Target, a response regulator receiver protein from Nostocales (possibly a single domain of it): MDRIIKRILICDDNADNSFLLQAILEAEEREIEIADSGAAVLTKIETDSDSTDLLILDVMMPEMDGYEIAQRIRQSDKFQSLPILLVTGISEDYSQNYRDVKVDGLIRKPIDIDLVIAQVEAILHPSL

Starting design, a 92-residue minibinder: MDEVDRIVEEVVDEELEEVRRERPHLFPDEGDDEEAFRRYWRRILRYAVAFARRRGRDDLSEEELRDYAYRFFRAALRFNGDAYFLFRHPAR

Here is the predicted structure of the unmutated complex.
């Protein structure tokens, strides 16, 4: 769907992390929604299936990490093509393919604001 | 001087003093490391505070923008886990 205003769902169990990413990415042409757990992400996507243009997942979360969430989404007939960016730490594996899960890119810590914005723009507006 | 620039300089100065006091091992080249810290965080905080002002449609007070800048700095430190390395990396 080519909505004028793009909607980004950010999943991080730490409110300060969610605040940071929202502060970086929110703009007139983008809206941000926050989920604080993998269960919340899956519920949101299931109940409002056309509301999300990009999912940003922090990898290191308790109970259900970002790789597990991405795997579940890729196994879904309805959502398997949802763009996903993983947020990874400095020393974490940089592979976009983890345990056969494909994602659309990685946001590496430490955060480079210009790079994050460019990555998001490329996914949301691929012909530009 | 723009209000955003004034707020950013105040927050950077205060946070640098606190970080240097609590983590002196991150500043082995003292003045050079302090300047790297200031260069990195001025840019980051200027972006964040300027956006907060636009989103607030200029309704935010100077005190509110300052509180936003402090919150942003603390969130960035916690998000990056090893935030003290940030001012040594981005110039490459």

The site on the target combines a hydrophobic patch (F19, L20, A23, I111, I113) with surrounding acidic residues (D16, E26, D114). The binder meets it with its second and third helices. Every structure and outcome here is computed, so each statement about binding is a prediction and not a measurement. Each mutant is made from the best design so far, called the baseline, and compared with it. All replacements are in the binder.

What does L60A, in a loop, do to the starting design?

Result: It is predicted to be tolerated, with essentially no change. Neither leucine nor alanine holds a steady contact with the target, so shortening this side chain removes nothing from the interface. Binder I44 picks up target L20, to no evident benefit. The starting design remains the baseline.

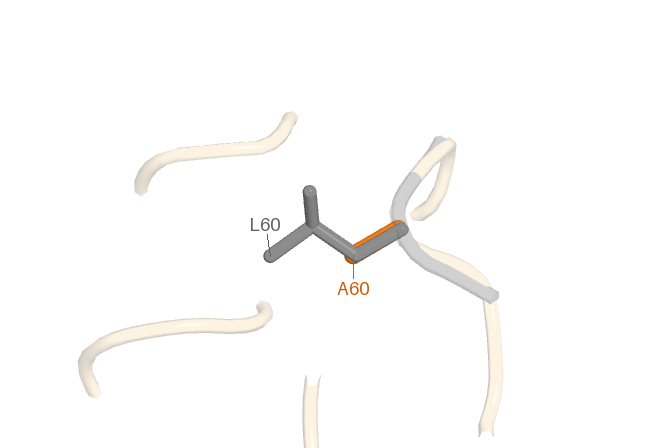
L60A, with the old binder laid onto the new pose, the old side chain gray and the new one orange; target residues, blue in these close-ups, are too distant to be drawn here. Here and below, any dashes link polar atoms that lie close in one sampled model; only those that persist from model to model count as bonds in the text.

How does R57K+A76Y+F79M+L86V, spanning a loop and helices 3 and 4, compare?

Result: This mutant is favored by the calculation and becomes the baseline. Where A76 touched only target L20, Y76 also reaches target I113 and hydrogen-bonds to the backbone of target I111, a bond that binder Y40 gives up. Flexible M79 loses the phenylalanine's backbone hydrogen bond to target K109, but keeps its packing partners and adds target L21. V86 meets target P110, while position 57 stays clear. Fuller coverage of the hydrophobic patch is a plausible explanation, though no single replacement can be credited.

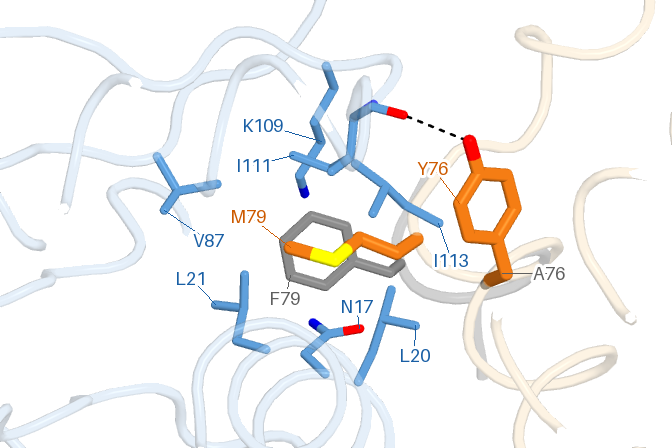
F79M and A76Y with target N17, L20, L21, K109, I111 and I113.

What follows from R71M in helix 3?

Result: It is predicted to be severely damaging, and the baseline stands. R71 lies against target F19, but with methionine the binder has no reliable placement at all. Arginine's flat, positively charged end can stack on an aromatic ring, and the loss suggests that a long hydrophobic chain is no substitute.

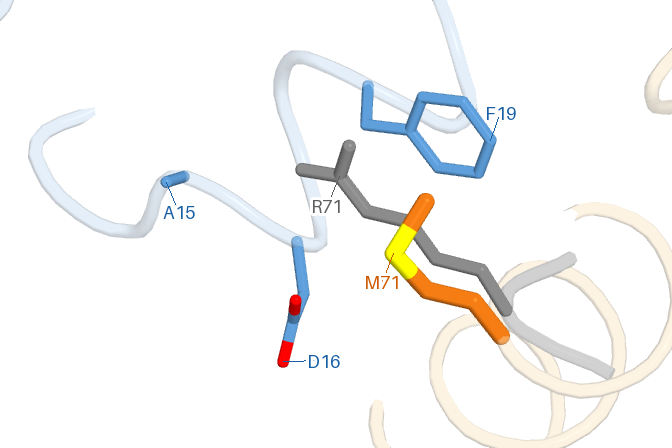
R71M with target A15, D16 and F19.

How does R54K+F72D+M79D+N80D, in helices 2 and 3, fare?

Result: The calculation strongly disfavors it, and it is dropped. No dependable complex emerges. In the baseline, R54 hydrogen-bonds to the backbone of target A23 and E26, and N80 to that of target I111. F72 and M79 cover much of the hydrophobic patch, including target L20. Burying aspartates there, on a target already rimmed with acids, is probably costly, but the replacements cannot be judged separately.

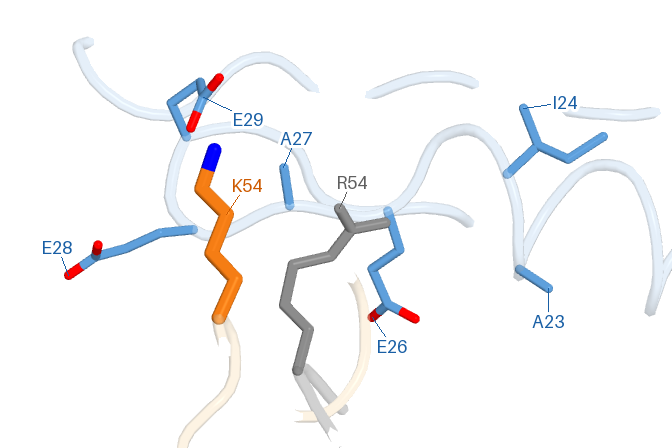
R54K, with the mutant laid onto the earlier design's pose, beside target A23, I24, E26 and A27.

What is the effect of Y47K+Y76D+M79V+A83L, across helices 2 to 4?

Result: This mutant is inferior by the score and is not kept. K47 turns a hydrogen bond with target D114 into a salt bridge, and L83 adds target K109 to its contact with P110. However, D76 loses target I113 and the backbone bond to I111, while the shorter V79 no longer reaches target L21, K109 or I111. The binder shifts, and its F51 leaves target I24 and I113. The added charge pair apparently cannot repay the lost packing.

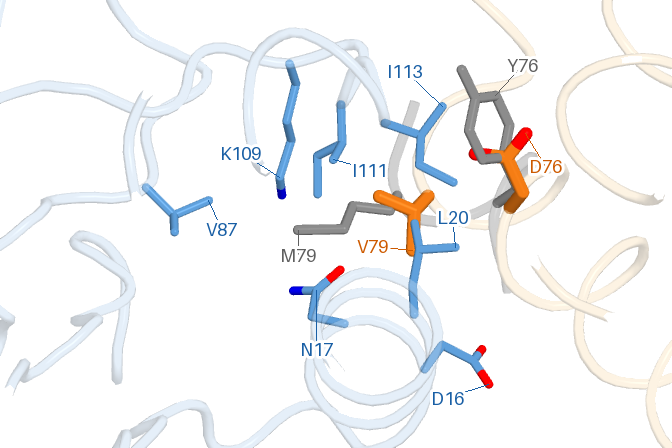
M79V and Y76D with target D16, N17, L20, K109, I111 and I113.

Does I44V in helix 2 make a difference?

Result: The replacement is computed to be neutral, so the baseline is unchanged. I44 only grazes target I113, whereas V44 rests on it. Nearby, binder F51 trades target I24 and I113 for E26, and binder Y47 loses its hydrogen bond to target D114. Either branched hydrophobic side chain seems to serve at this position.

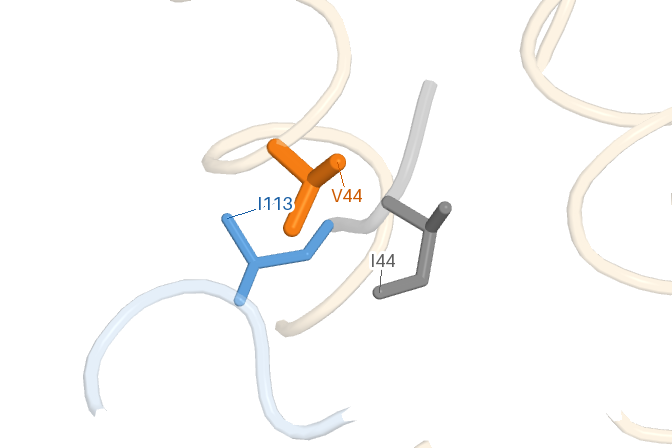
I44V with target I113.

What happens with R20K in helix 1?

Result: It is predicted to improve binding and is carried into the new baseline. Neither side chain has a lasting contact with the target, and the charge is the same. Elsewhere, binder Y76 gains packing on target I111, binder F51 moves from target A23 toward E26 and A27, and binder Y47 lets go of target I113 and D114. These mixed changes do not explain the gain, which is presumably indirect.

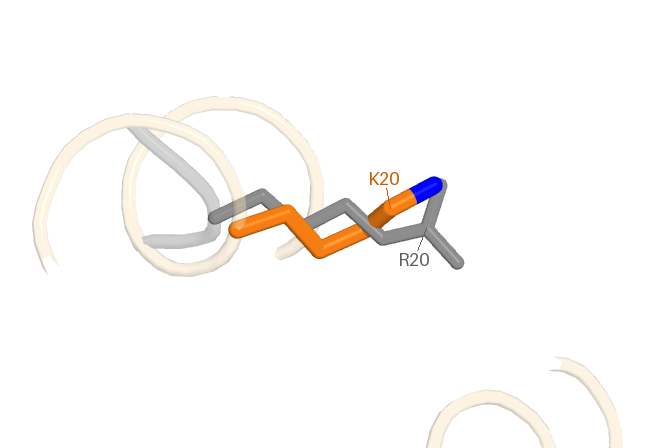
R20K, with the old binder laid onto the new pose and no target residue near enough to draw.

How does Y84F in helix 4 compare?

Result: The calculation neither favors nor disfavors it, and Y84 stays. Neither ring engages the target steadily, so the tyrosine hydroxyl appears to contribute little to the interface.

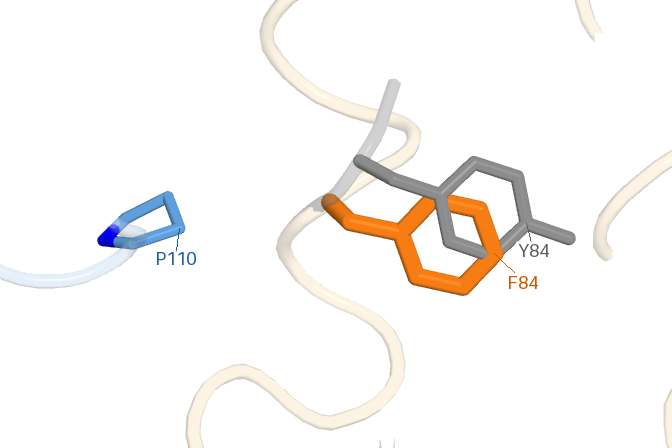
Y84F with target P110.

What about F87Y, in the same helix?

Result: It is computed to be unfavorable and is set aside. F87 only brushes target I111 and D112, and Y87 has no consistent contact, while binder M79 gains target L21. The added hydroxyl might disturb local packing, but such marginal contacts leave the outcome largely unexplained.

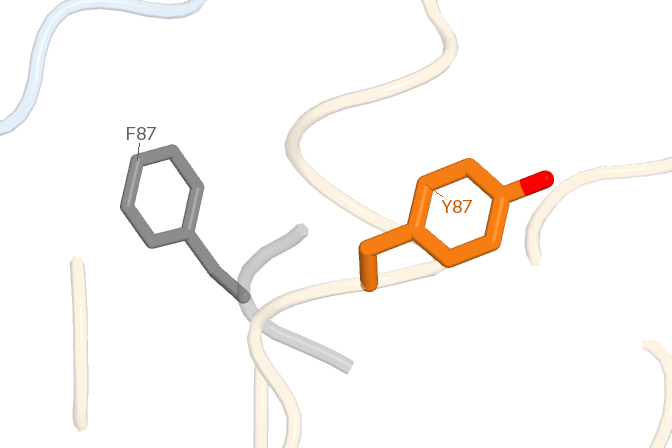
F87Y, with the old binder laid onto the new pose and no target residue within drawing range.

What does A75I in helix 3 do?

Result: It is predicted to impair binding greatly, so alanine is retained. A75 sits against target D16, and isoleucine keeps that contact while adding target F19. Yet binder F72 loses target I24, and binder F51 slips from target A27 to A23. A bulky, branched side chain probably crowds a spot where the helix approaches the target closely. An extra contact is not necessarily a better fit.

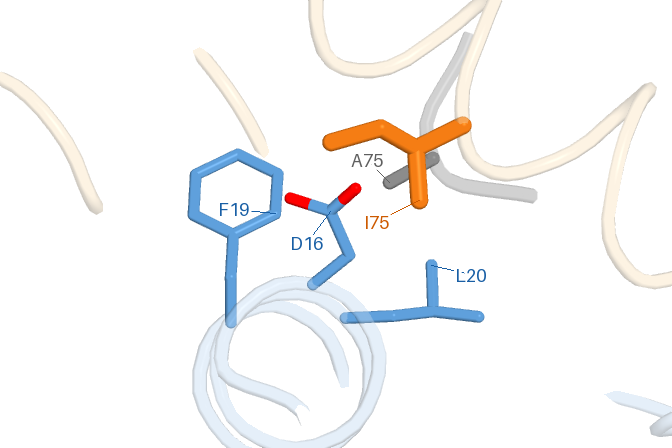
A75I with target D16, F19 and L20.

How does R43N+R55M+R71I+N80K, in helices 2 and 3, fare?

Result: The mutant is far inferior by the score and is discarded. Its position on the target cannot be modelled with confidence. The baseline's R43 and R55 form salt bridges with target D114 and E26, which neutral side chains cannot reproduce. The arginine on target F19 is also gone, as is the asparagine bonded to the backbone of target I111. Losing R71 might be enough, given R71M, but the blame cannot be divided.

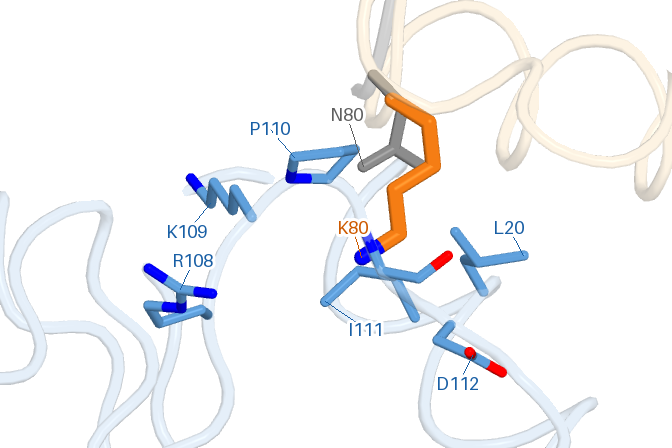
N80K, with the mutant laid onto the earlier design's pose, beside target K109, P110, I111 and D112.

What is the outcome of R71Q in helix 3?

Result: It is strongly disfavored by the calculation, and R71 stays. Glutamine still touches target F19, but binder Y76 loses its packing on target I111 and binder A83 leaves target P110. Since neither methionine nor glutamine stands in for arginine, contact with the ring seems insufficient. The positive charge and flat guanidinium group, close to both target F19 and acidic D16, are the likely assets.

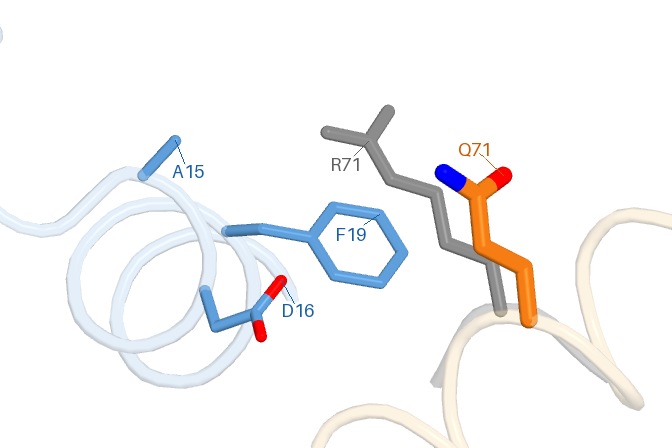
R71Q with target A15, D16 and F19.

What does G56Y, at the end of helix 2, bring?

Result: It is predicted to be advantageous, and this mutant becomes the baseline. Neither glycine nor tyrosine makes steady contact with the target. Along the same helix, Y47 regains target I113 and its hydrogen bond to D114, while F51 returns from target E26 and A27 to A23. Replacing a flexible glycine may steady the helix and seat it better, although that is only an inference.

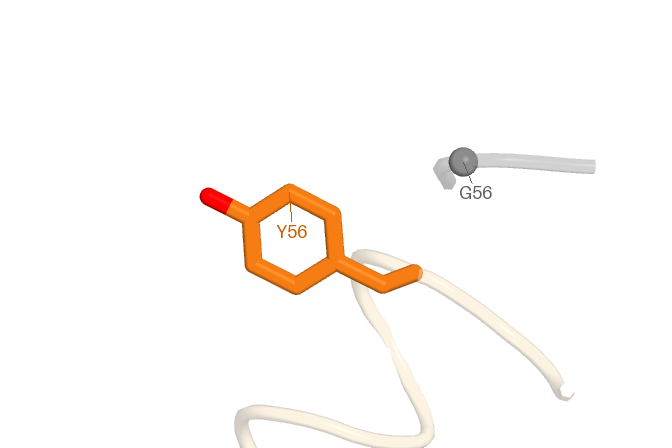
G56Y, with no target residue close enough to be drawn.

How does R55A+K57R+F73V+F85P, spanning a loop and helices 2 to 4, compare?

Result: It is computed to be highly unfavorable and is not adopted. A55 cannot make the salt bridge with target E26, position 57 loses a faint touch on target E28, and binder R54 loses its hydrogen bonds to the backbone of target A23 and I24. Positions 73 and 85 have no regular target partners, but a smaller side chain at one and a helix-breaking proline at the other could weaken the fold. The causes cannot be separated here.

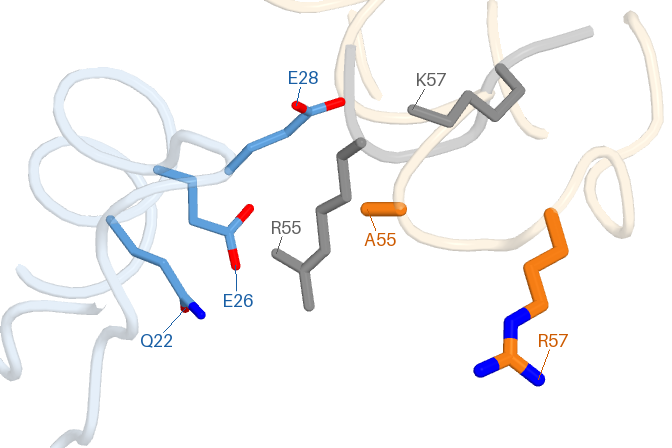
R55A and K57R with target Q22, E26 and E28.

What happens with R55H in helix 2?

Result: A large impairment of binding is predicted, and the baseline holds. The salt bridge from R55 to target E26 gives way to glancing contacts with target Q22 and E26. Binder F51 also leaves target I24 and I113, and a new salt bridge from binder R71 to target D16 does not compensate. Histidine is shorter and mostly uncharged, so this single replacement suggests that reach and positive charge anchor this end of the helix.

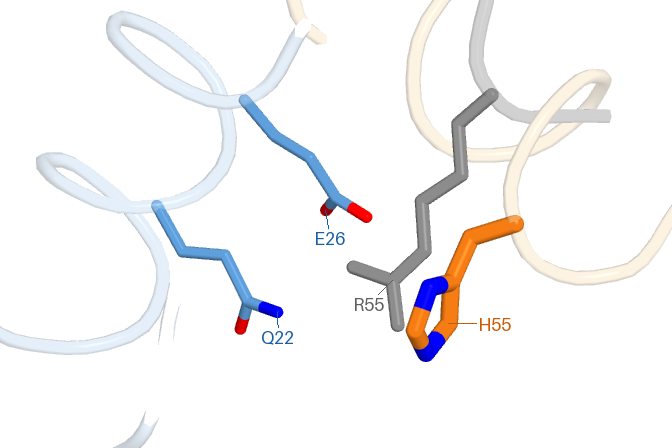
R55H with target Q22 and E26.

What is the effect of R43E+F51A+R78S+F87Y, across helices 2 to 4?

Result: The calculation disfavors this mutant, and it is not carried forward. E43 loses the salt bridge to target D114 and now shares its charge. S78 loses the salt bridge to target D16, and A51 is too short to reach target A23, I24 and I113. Position 87 stays off the target. Each loss could contribute, but F87Y is already unfavorable alone in an earlier baseline, so their individual costs are uncertain.

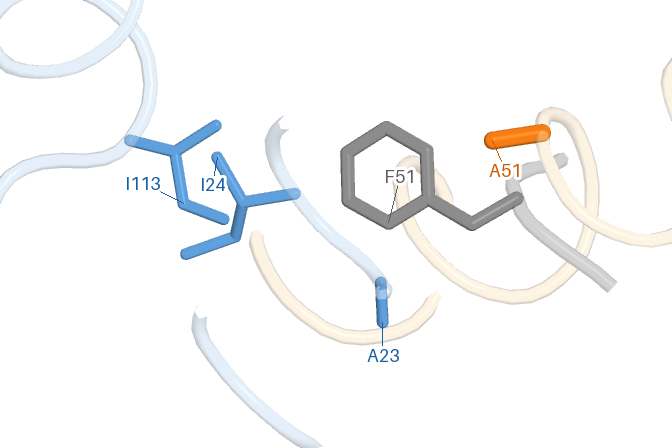
F51A with target A23, I24 and I113.

How does R55H+R71K+F72H+A83G, also in helices 2 to 4, fare?

Result: It is predicted to be very damaging, leaving the baseline in place. H55 scarcely reaches target E26, and K71 comes off target F19 despite keeping a positive charge. The more polar H72 retains target F19 but loses L20, A23, I24 and I113, while G83 makes only slight contacts. The binder shifts on the site. R55H is harmful by itself, so the cost of the others is unresolved.

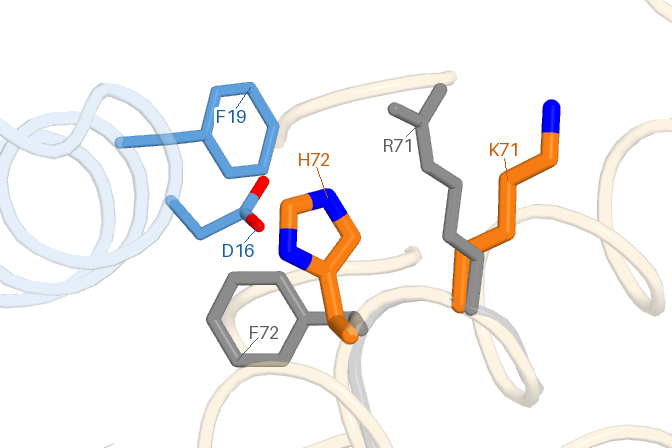
F72H and R71K, with the old binder laid onto the new pose, beside target D16 and F19.

The best design overall carries R20K+G56Y+R57K+A76Y+F79M+L86V. It is far superior to the starting design by the score, and its interface is predicted with confidence.

Final design: MDEVDRIVEEVVDEELEEVKRERPHLFPDEGDDEEAFRRYWRRILRYAVAFARRRYKDDLSEEELRDYAYRFFRAYLRMNGDAYFVFRHPAR

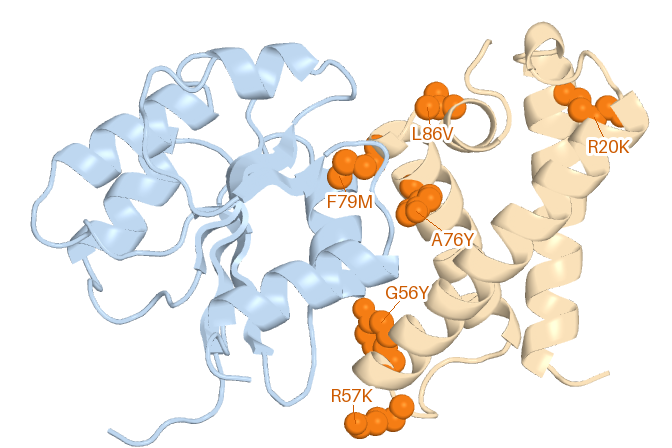
The whole final complex, with the target pale blue, the binder pale orange and the side chains that differ from the start as orange spheres.

For this target, the predictions favor a hydrophobic center bordered by arginines. Binder F51 and F72 supply aromatic rings over target A23, I24 and I113, with F72 and Y68 also meeting F19. Binder M79 reaches toward target L20, L21 and I111, while Y76 and N80 hydrogen-bond to the I111 backbone. Y76 and M79 are supported as part of a group, not individually. Binder position 44 accepts isoleucine or valine, and position 75 is best left small.

At the border, the clearest preferences are for binder R71 against target F19 and binder R55 paired with target E26. Binder R43 and Y47 engage target D114, R78 pairs with target D16, and R54 bonds to the target backbone around A23 to E26, though these are tested only in combinations. Away from the contacts, K20 and Y56 are favored, as is phenylalanine over tyrosine at 87. The predictions argue against replacing R55 or R71, adding bulk at 75, and putting acidic or shorter side chains over the hydrophobic patch.